The target is bacterial thioredoxin: MAQDITDASFQAEVIESSEPVLVDFWAPWCGPCRAVSPVLEEIASEHQLRVVKVNVDENQQTAAQYGVLSLPTMILFKDGVEAAKVIGAYPKKKLVAQLALGG

The starting antibody Fv, with its heavy chain (HC) and light chain (LC) each numbered sequentially, was: VH: QVQLVQSGAEVKKPGSSVKVSCKASGYGFYIYLINWVRQAPGQGLEWIGQINRYSGTTNYNAKFQGRVTITVDKSTTTAYMELSSLRSEDTAVYFCAGDVTGPDLVLLDYWGQGTTVTVSS VL: DIQMTQSPSSLSASVGDRVTITCKASQDIDEGLAWYQQKPGKAPKFLIYYADILNWGVPDRFSGSGSGTDFTLTISSLQPEDFATYFCQQSKNYPLTFGQGTKLEIK

Here is the predicted structure of the unmutated complex.
Amino acid sequence: MAQDITDASFQAEVIESSEPVLVDFWAPWCGPCRAVSPVLEEIASEHQLRVVKVNVDENQQTAAQYGVLSLPTMILFKDGVEAAKVIGAYPKKKLVAQLALGG
Amino acid sequence: QVQLVQSGAEVKKPGSSVKVSCKASGYGFYIYLINWVRQAPGQGLEWIGQINRYSGTTNYNAKFQGRVTITVDKSTTTAYMELSSLRSEDTAVYFCAGDVTGPDLVLLDYWGQGTTVTVSS
Amino acid sequence: DIQMTQSPSSLSASVGDRVTITCKASQDIDEGLAWYQQKPGKAPKFLIYYADILNWGVPDRFSGSGSGTDFTLTISSLQPEDFATYFCQQSKNYPLTFGQGTKLEIK
């Protein structure tokens, strides 16, 4: 159940979060972005990880701040800093591995 | 919406050059790689090369070595493919195709309408 | 260069039939395979990537499978709009290469 995050809410919801937050940078016209979205929700449920979405068409300041040049881009934040980054709509096992969630 | 719009059909003589344009409009801002693919009449698809829209780095199919140049105008989000020393076997529909997913997954997500290039004497 | 060989080169089937198209790579490409649909006079349409992941908006009657060198595209119940030529493409190594295509005729 991924919450939509905006340029206005990113600081409070992601940077100031006391819990890890996986941010999905996406756009409605991006087919692979939409294909990966349910996979990210599965990962969130299985790892008790908060997942939020930033629509880059509507939130260009946040996309620019984190250098989002291709879609989808997923960034895992821990204590307000980037802990992992994945660019591309991969299968679940590869996403879990690249986000270092399997421990 | 992401749209790729290509320049119009060309008729060329052997030995000449052709330069085809491919303009990304709408949300084409996030196209990471611009690829060029051709299709000769009744034939399959053949990859010519690509350009990274951000770095300008190119990668060409060795088959076209020395004859192809791919460039991008970052300010207009327009890519160009120039093919020189044209031969009759270069007669084909030339497509540009955009990849938004980054360097590790080369996906041809969005395609231009195609540009017919006819090489005849 | 990695050669991609599709089979069959063409086939005819009826609406409602199950159709399978195969694609064989000349060397191991892991799951680095995509499928495209092309109708006459049109650009190819992106269907499947990473061997088995459907692009958004592609009907679920389409499915892909395979890993390594052997891959299949399956259409579980053919519809009239599925008449087209289908291409596989590998993206493991440059140059990117395509299969020669499979023409699907619906009769």
């Amino acid at each position: 159940m991924a919450q939509d995050i905006t340029d206005a809410s990113f600081q409070a919801e992601v940077i100031e979060s006391s819990e890890p937050v996986l941010v999905d940078f996406w756009a409605p016209w991006c087919g692979p972005c939409r294909a990966v979205s349910p996979v990210l929700e599965e990962i969130a449920s299985e790892h008790q990880l908060r997942v939020v979405k930033v629509n880059v068409d509507e939130n260009q300041q946040t996309a620019a701040q984190y250098g989002v040049l291709s879609l989808p881009t997923m960034i895992l934040f821990k204590d307000g800093v980037e802990a992992a980054k994945v660019i591309g709509a991969y299968p679940k096992k590869k996403l879990v591995a690249q986000l270092a969630l399997g421990g | 919406q992401v749209q790729l719009v290509q320049s119009g059909a060309e008729v060329k003589k052997p030995g000449s050059s052709v330069k085809v344009s491919c303009k990304a409009s709408g949300y084409g801002f996030y196209i990471y790689l611009i690829n060029w693919v051709r299709q000769a009449p009744g034939q399959g698809l053949e990859w010519i090369g690509q350009i990274n829209r951000y770095s300008g780095t190119t990668n060409y199919n060795a088959k076209f070595q020395g004859r192809v140049t791919i460039t991008v105008d970052k300010s207009t989000t327009t890519a160009y493919m120039e093919l020189s020393s044209l031969r009759s076997e270069d007669t084909a529909v030339y497509f540009c195709a955009g990849d938004v997913t980054g360097p590790d997954l080369v996906l041809l997500d969005y395609w231009g309408q195609g540009t017919t290039v006819t090489v005849s004497s | 260069d990695i050669q991609m060989t599709q089979s069959p080169s063409s086939l005819s089937a009826s609406v409602g039939d199950r159709v399978t198209i195969t694609c064989k790579a000349s060397q191991d490409i892991d799951e680095g395979l995509a499928w495209y649909q092309q109708k006459p006079g049109k650009a190819p349409k992106f269907l499947i990537y990473y061997a088995d992941i459907l692009n958004w908006g592609v009907p679920d009657r389409f499915s892909g499978s395979g890993s390594g060198t052997d891959f299949t595209l399956t259409i579980s119940s053919l519809q009239p709009e599925d008449f087209a030529t289908y291409f596989c493409q590998q993206s493991k190594n440059y140059p990117l290469t395509f299969g020669q295509g499979t023409k699907l005729e619906i009769k």

All structures and binding effects described here were computed, not measured.

In the first round, HC Gly102 to Asp was predicted to weaken binding greatly. The glycine, in CDR-H3, had only grazed target Ser70, and the variant had no reliable pose. A charged side chain may have been hard to accommodate where there had been none.

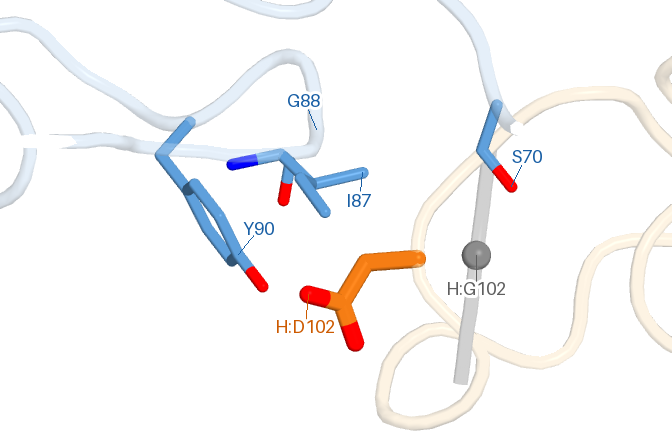
HC Gly102 to Asp near target Ser70, Ile87, Gly88 and Tyr90, with the old residue gray, the new one orange and the target's residues blue. In every panel, a dashed line is a polar contact in that particular model; the description keeps to bonds found in a majority of the models.

The second round paired HC Tyr27 to Trp with LC Tyr49 to Asp, and the design ranked far lower. HC Tyr27, in CDR-H1, had rested against target Trp29 and Asp57. LC Tyr49, a framework residue, had covered target Pro32 and Ala89 and hydrogen-bonded to the Ala89 backbone. With no dependable pose, the effects of enlarging one ring and replacing the other with a charge could not be separated.

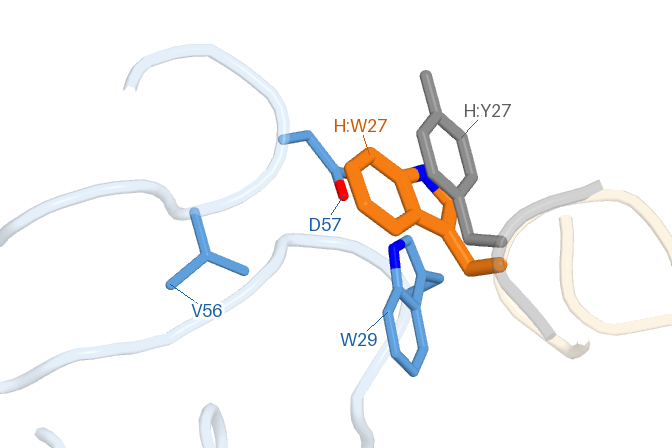
HC Tyr27 to Trp, overlaid on the earlier pose, with target Trp29, Val56 and Asp57.

Predicted affinity decreased sharply with HC Tyr30 to Arg. This CDR-H1 tyrosine had lain against target Trp29, Val56, Val68, Leu69 and Leu71. The variant could not be placed with confidence, plausibly because so hydrophobic a patch offers little to a positive charge.

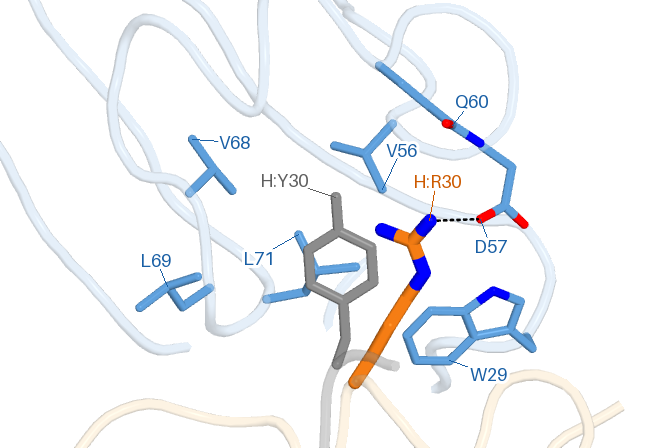
HC Tyr30 to Arg among target Trp29, Val56, Asp57, Val68, Leu69 and Leu71.

HC Tyr30 to Leu also ranked far below the running best, still the starting design. Leucine is nonpolar, yet it gave no secure pose on that patch, suggesting that hydrophobicity could not replace the reach and flat face of a ring.

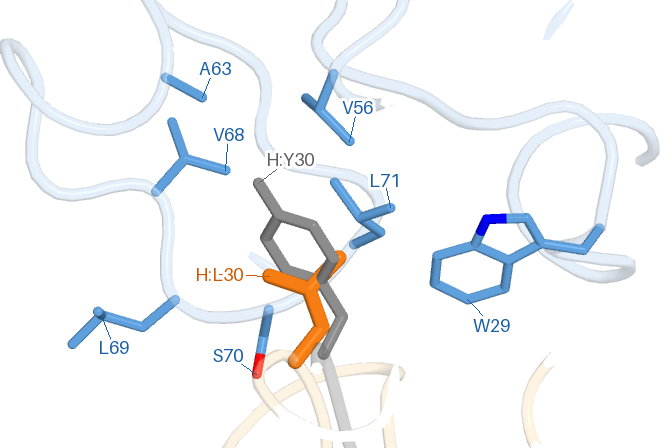
HC Tyr30 to Leu beside target Trp29, Val56, Val68, Leu69 and Leu71.

When HC Val100 to Met was combined with LC Ile53 to Arg, the modelled interface deteriorated severely. The CDR-H3 valine had shared a main-chain hydrogen bond with target Leu71, and the CDR-L2 isoleucine had touched target Pro91. The new pose was uncertain. Methionine might have disturbed the backbone pairing, or arginine might have suited the nonpolar proline poorly.

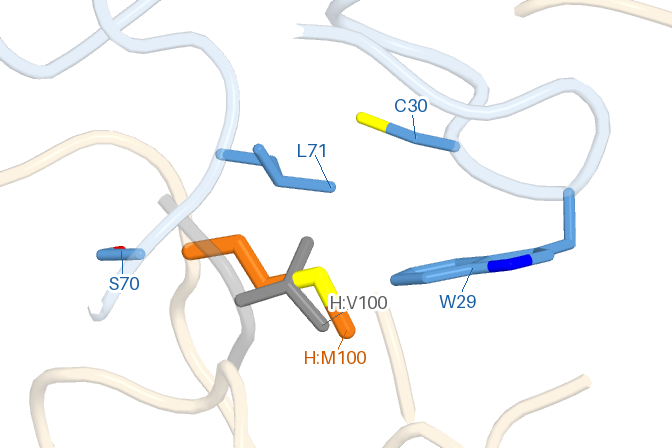
HC Val100 to Met with target Trp29, Cys30, Ser70 and Leu71.

In round six, HC Tyr30 to Lys was expected to reduce affinity substantially. No convincing pose emerged, and as with arginine, a flexible, charged chain seemed a poor substitute for a ring spanning target Trp29 and Leu71.

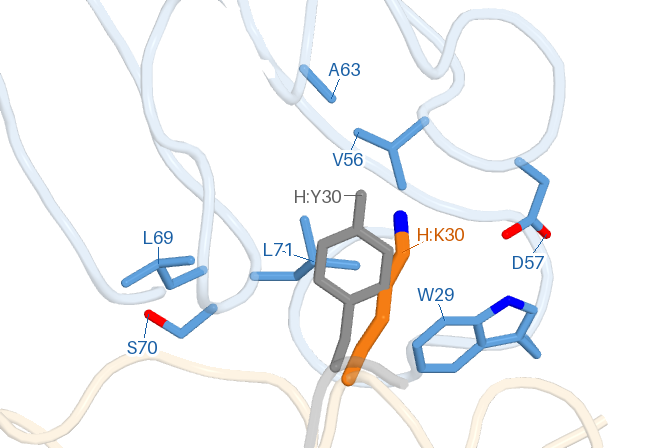
HC Tyr30 to Lys, superimposed on the earlier pose, near target Trp29, Val56, Leu69 and Leu71.

HC Asp104 to Tyr ranked far lower. The CDR-H3 aspartate had made only glancing contact with target Tyr90, which did not explain why its replacement left the pose unresolved. The loop may have needed the charge or lacked room for a ring.

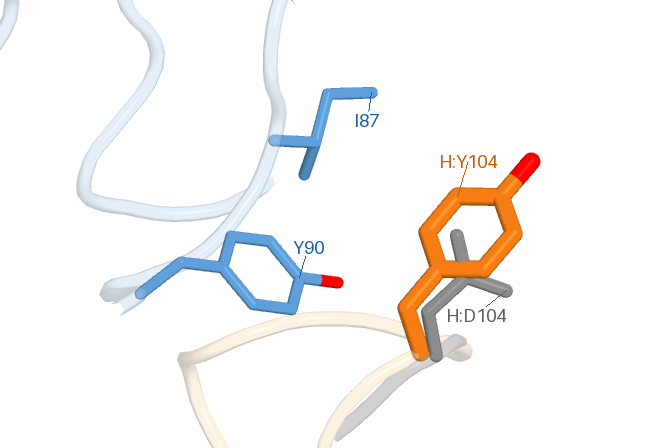
HC Asp104 to Tyr next to target Ile87 and Tyr90.

With HC Tyr30 to Val, predicted affinity again decreased steeply, and no trustworthy pose was found. Shorter even than leucine, valine probably could not bridge the target surface from Trp29 to Leu69.

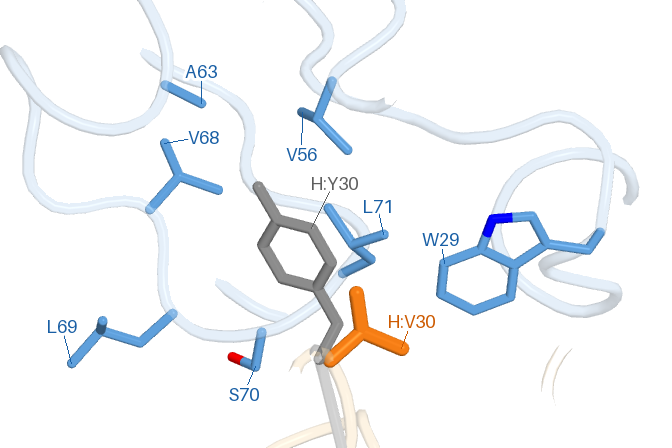
HC Tyr30 to Val, laid onto the earlier pose, with target Trp29, Val56, Val68, Leu69 and Leu71.

Round nine joined HC Tyr30 to Trp with LC Leu54 to Phe, and predicted affinity was essentially unchanged. Tryptophan kept all the tyrosine's partners and added target Ser70, consistent with a preference for a large aromatic side chain. In CDR-L2, phenylalanine merely brushed target Ala35, as leucine had. Elsewhere, LC Tyr50 reached target Lys94 and LC Ile53 reached target Ala35 and Tyr90, while HC Tyr54 lost its packing against target Leu69 and LC Trp56 left target Gly31. Neither mutation was carried forward.

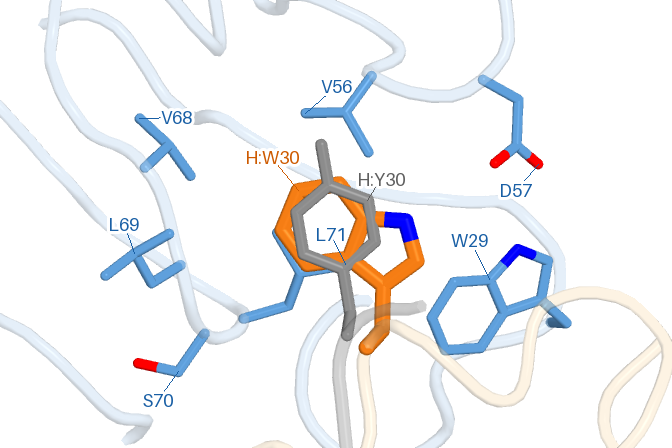
HC Tyr30 to Trp amid target Trp29, Val56, Val68, Leu69, Ser70 and Leu71.

Together, HC Tyr30 to Ser and HC Tyr54 to Trp were predicted to weaken binding drastically. Both tyrosines had contacted target Leu69, with HC Tyr54, in CDR-H2, also hydrogen-bonding to its backbone. The pair removed one ring and the other's hydroxyl, and either loss could have left the pose ill-defined.

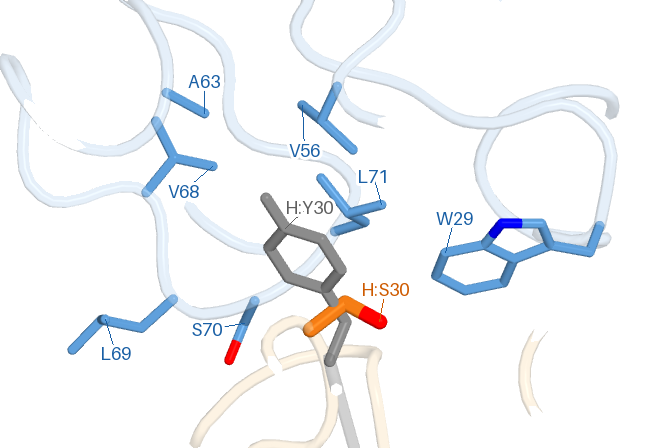
HC Tyr30 to Ser facing target Trp29, Val56, Val68, Leu69 and Leu71.

The modelled interface deteriorated with HC Leu105 to Ala. The leucine had extended from CDR-H3 across target Gly88, Ala89 and Tyr90. A lone methyl group presumably covered too little of that loop, and the variant lacked a reliable pose.

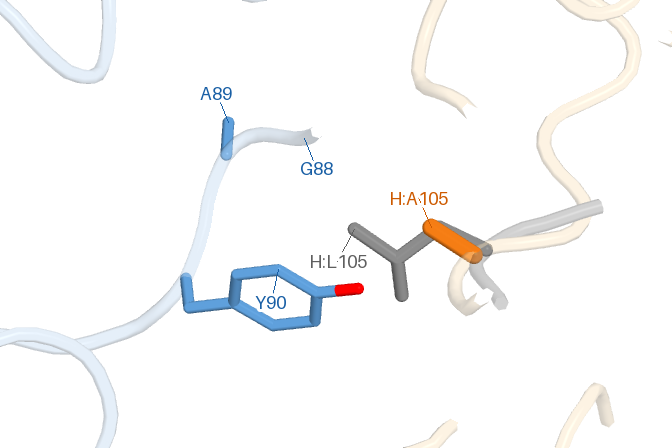
HC Leu105 to Ala opposite target Gly88, Ala89 and Tyr90.

LC Trp56 to Ile ranked lower in round twelve. The CDR-L2 tryptophan had leaned on target Gly31 and Arg34, while the isoleucine variant could not be confidently positioned. A flat indole can lie close over glycine and alongside arginine, which a branched aliphatic group probably did less well.

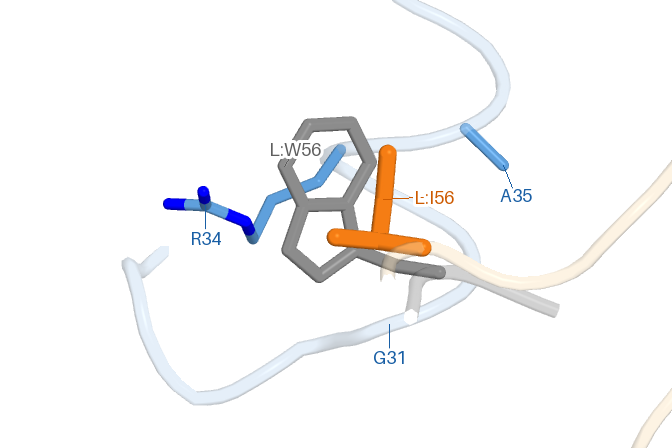
LC Trp56 to Ile by target Gly31, Arg34 and Ala35.

Next, HC Pro103 to Ser was predicted to strengthen binding. The CDR-H3 proline had made no lasting target contact, whereas serine hydrogen-bonded to the backbone of target Ala89 and nestled against Tyr90. Unlike proline, serine has both a hydroxyl and a backbone NH to offer, and it may also have let the loop resettle.

Other contacts shifted as well. HC Tyr30 gained target Ser70, HC Asp109 met target Pro32, and HC Tyr110 hydrogen-bonded to the backbone of target Gly31. Meanwhile, HC Tyr27 withdrew from target Trp29 and Asp57, and HC Leu105 from target Gly88. This design became the running best.

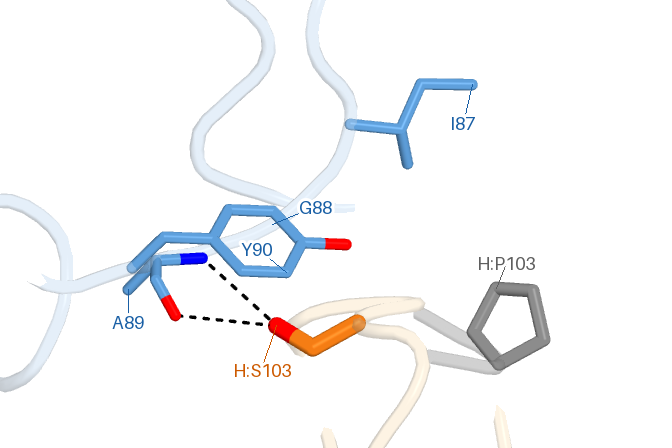
HC Pro103 to Ser, with the old binder laid onto the new pose, near target Ile87, Gly88, Ala89 and Tyr90.

Repeated on this background, HC Gly102 to Asp ranked far lower. The glycine now lay lightly against target Ser70, Ile87 and Tyr90, and aspartate again left no dependable pose. HC Ser103 alone had not made the mutation tolerable.

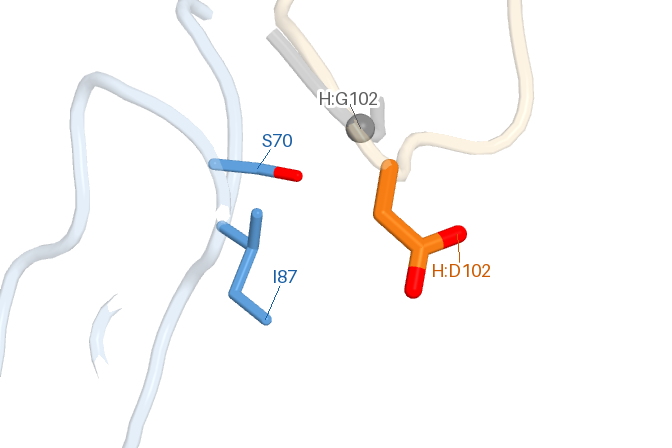
HC Gly102 to Asp with target Ser70 and Ile87.

HC Tyr30 to Ala was expected to reduce affinity greatly. In the running best, the ring contacted target Trp29, Val56, Leu69, Ser70 and Leu71. Alanine likely left that patch uncovered, and the pose became uncertain.

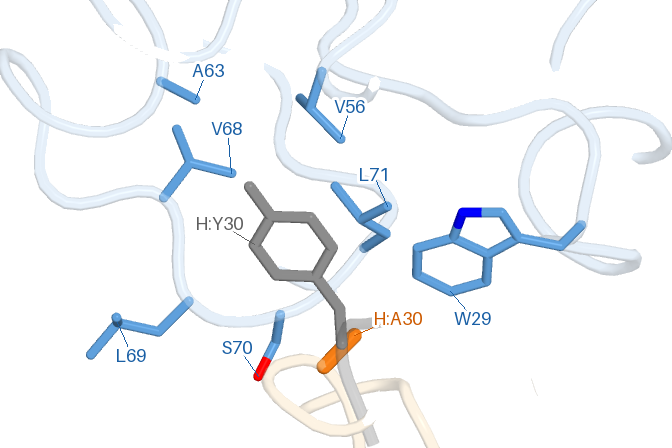
HC Tyr30 to Ala across from target Trp29, Val56, Leu69, Ser70 and Leu71.

Round sixteen combined HC Gly102 to Asp with LC Tyr49 to Phe, and the modelled interface improved. The aspartate settled against target Ile87. LC Tyr49 had by then retained only its packing on target Ala89, without the original hydrogen bond, whereas phenylalanine contacted target Pro32, Ala35 and Ala89. HC Tyr27 regained target Trp29 and Asp57, although HC Tyr30 lost target Ser70 and HC Tyr110 lost its bond to target Gly31.

Because the aspartate alone had ranked far lower on the same background, the phenylalanine made the difference. Shedding an unpaired hydroxyl may have let the ring fit this nonpolar surface more closely. Phenylalanine was not tested alone, so whether the aspartate contributed remained unknown. Both mutations entered the running best.

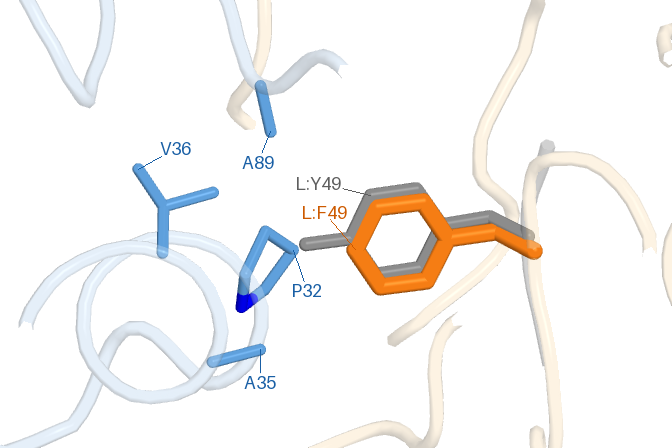
LC Tyr49 to Phe against target Pro32, Ala35, Val36 and Ala89.

Predicted affinity decreased heavily when HC Tyr30 to Val accompanied LC Phe49 to Leu. The HC ring had covered target Trp29, Val56, Leu69 and Leu71, and the LC ring target Pro32, Ala35 and Ala89. No secure pose remained without them. The valine mutation had already ranked far lower by itself, so little could be inferred about the leucine.

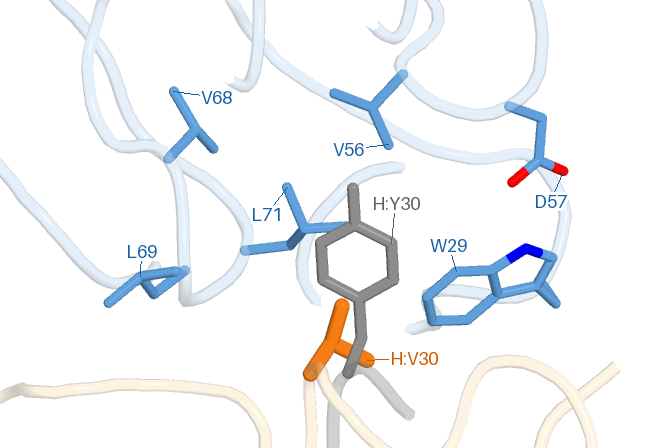
HC Tyr30 to Val near target Trp29, Val56, Val68, Leu69 and Leu71.

HC Tyr110 to His was expected to enhance affinity, and it was kept. Like tyrosine, this CDR-H3 histidine lay against target Trp29 and hydrogen-bonded to its backbone. The one added contact was between HC Val100 and target Cys30. The smaller ring may have allowed a closer approach, though the contacts explained the gain only in part.

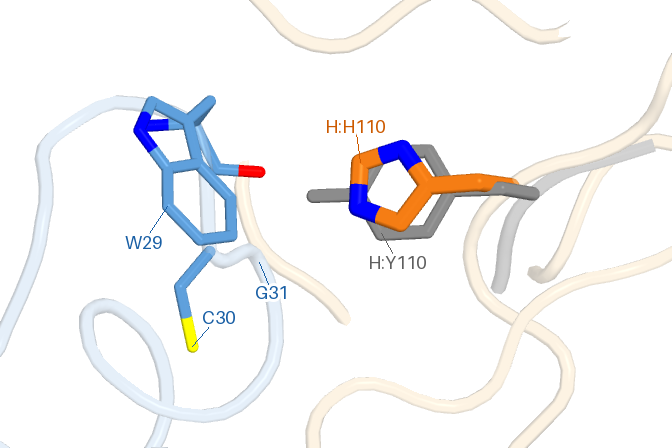
HC Tyr110 to His beside target Trp29, Cys30 and Gly31.

The best design overall carried HC Gly102 to Asp, HC Pro103 to Ser, HC Tyr110 to His and LC Tyr49 to Phe. It ranked far higher than the start and had a confidently modelled interface.

Its sequence was: VH: QVQLVQSGAEVKKPGSSVKVSCKASGYGFYIYLINWVRQAPGQGLEWIGQINRYSGTTNYNAKFQGRVTITVDKSTTTAYMELSSLRSEDTAVYFCAGDVTDSDLVLLDHWGQGTTVTVSS VL: DIQMTQSPSSLSASVGDRVTITCKASQDIDEGLAWYQQKPGKAPKFLIFYADILNWGVPDRFSGSGSGTDFTLTISSLQPEDFATYFCQQSKNYPLTFGQGTKLEIK

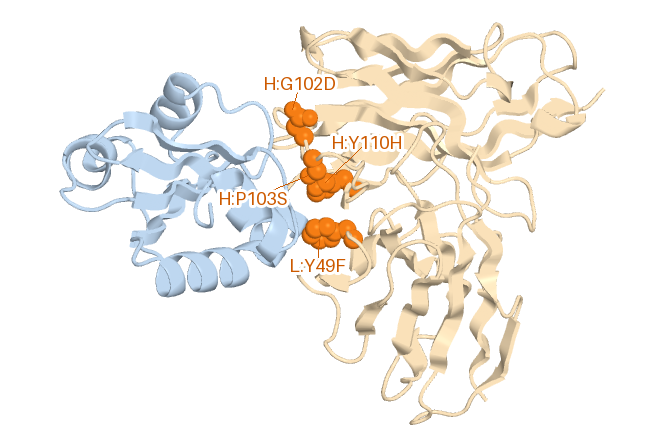
The final complex, with the target pale blue, the binder pale orange and the side chains that differ from the start as orange spheres.

For this target, the predictions favored rings on its nonpolar surfaces. The patch formed by target Trp29, Val56, Val68, Leu69 and Leu71 called for a large aromatic at HC position 30, either tyrosine or, as seen in one paired change, tryptophan. LC Phe49 suited target Pro32, Ala35 and Ala89, and LC Trp56 suited target Gly31 and Arg34.

The final model also relied on hydrogen bonds to the target backbone: HC Tyr54 to Leu69, HC Val100 to Leu71, HC Ser103 to Ala89, HC Asp109 to Gly31 and HC His110 to Trp29. Of these, the small polar serine and the compact histidine each ranked higher than the residue they replaced. HC Asp104 added a salt bridge with target Lys94.

The predictions disfavored small, aliphatic or positively charged residues at HC position 30, tyrosine at HC position 104, and smaller side chains in place of HC Leu105 or LC Trp56. Aspartate at HC position 102 was tolerated only in company with LC Phe49.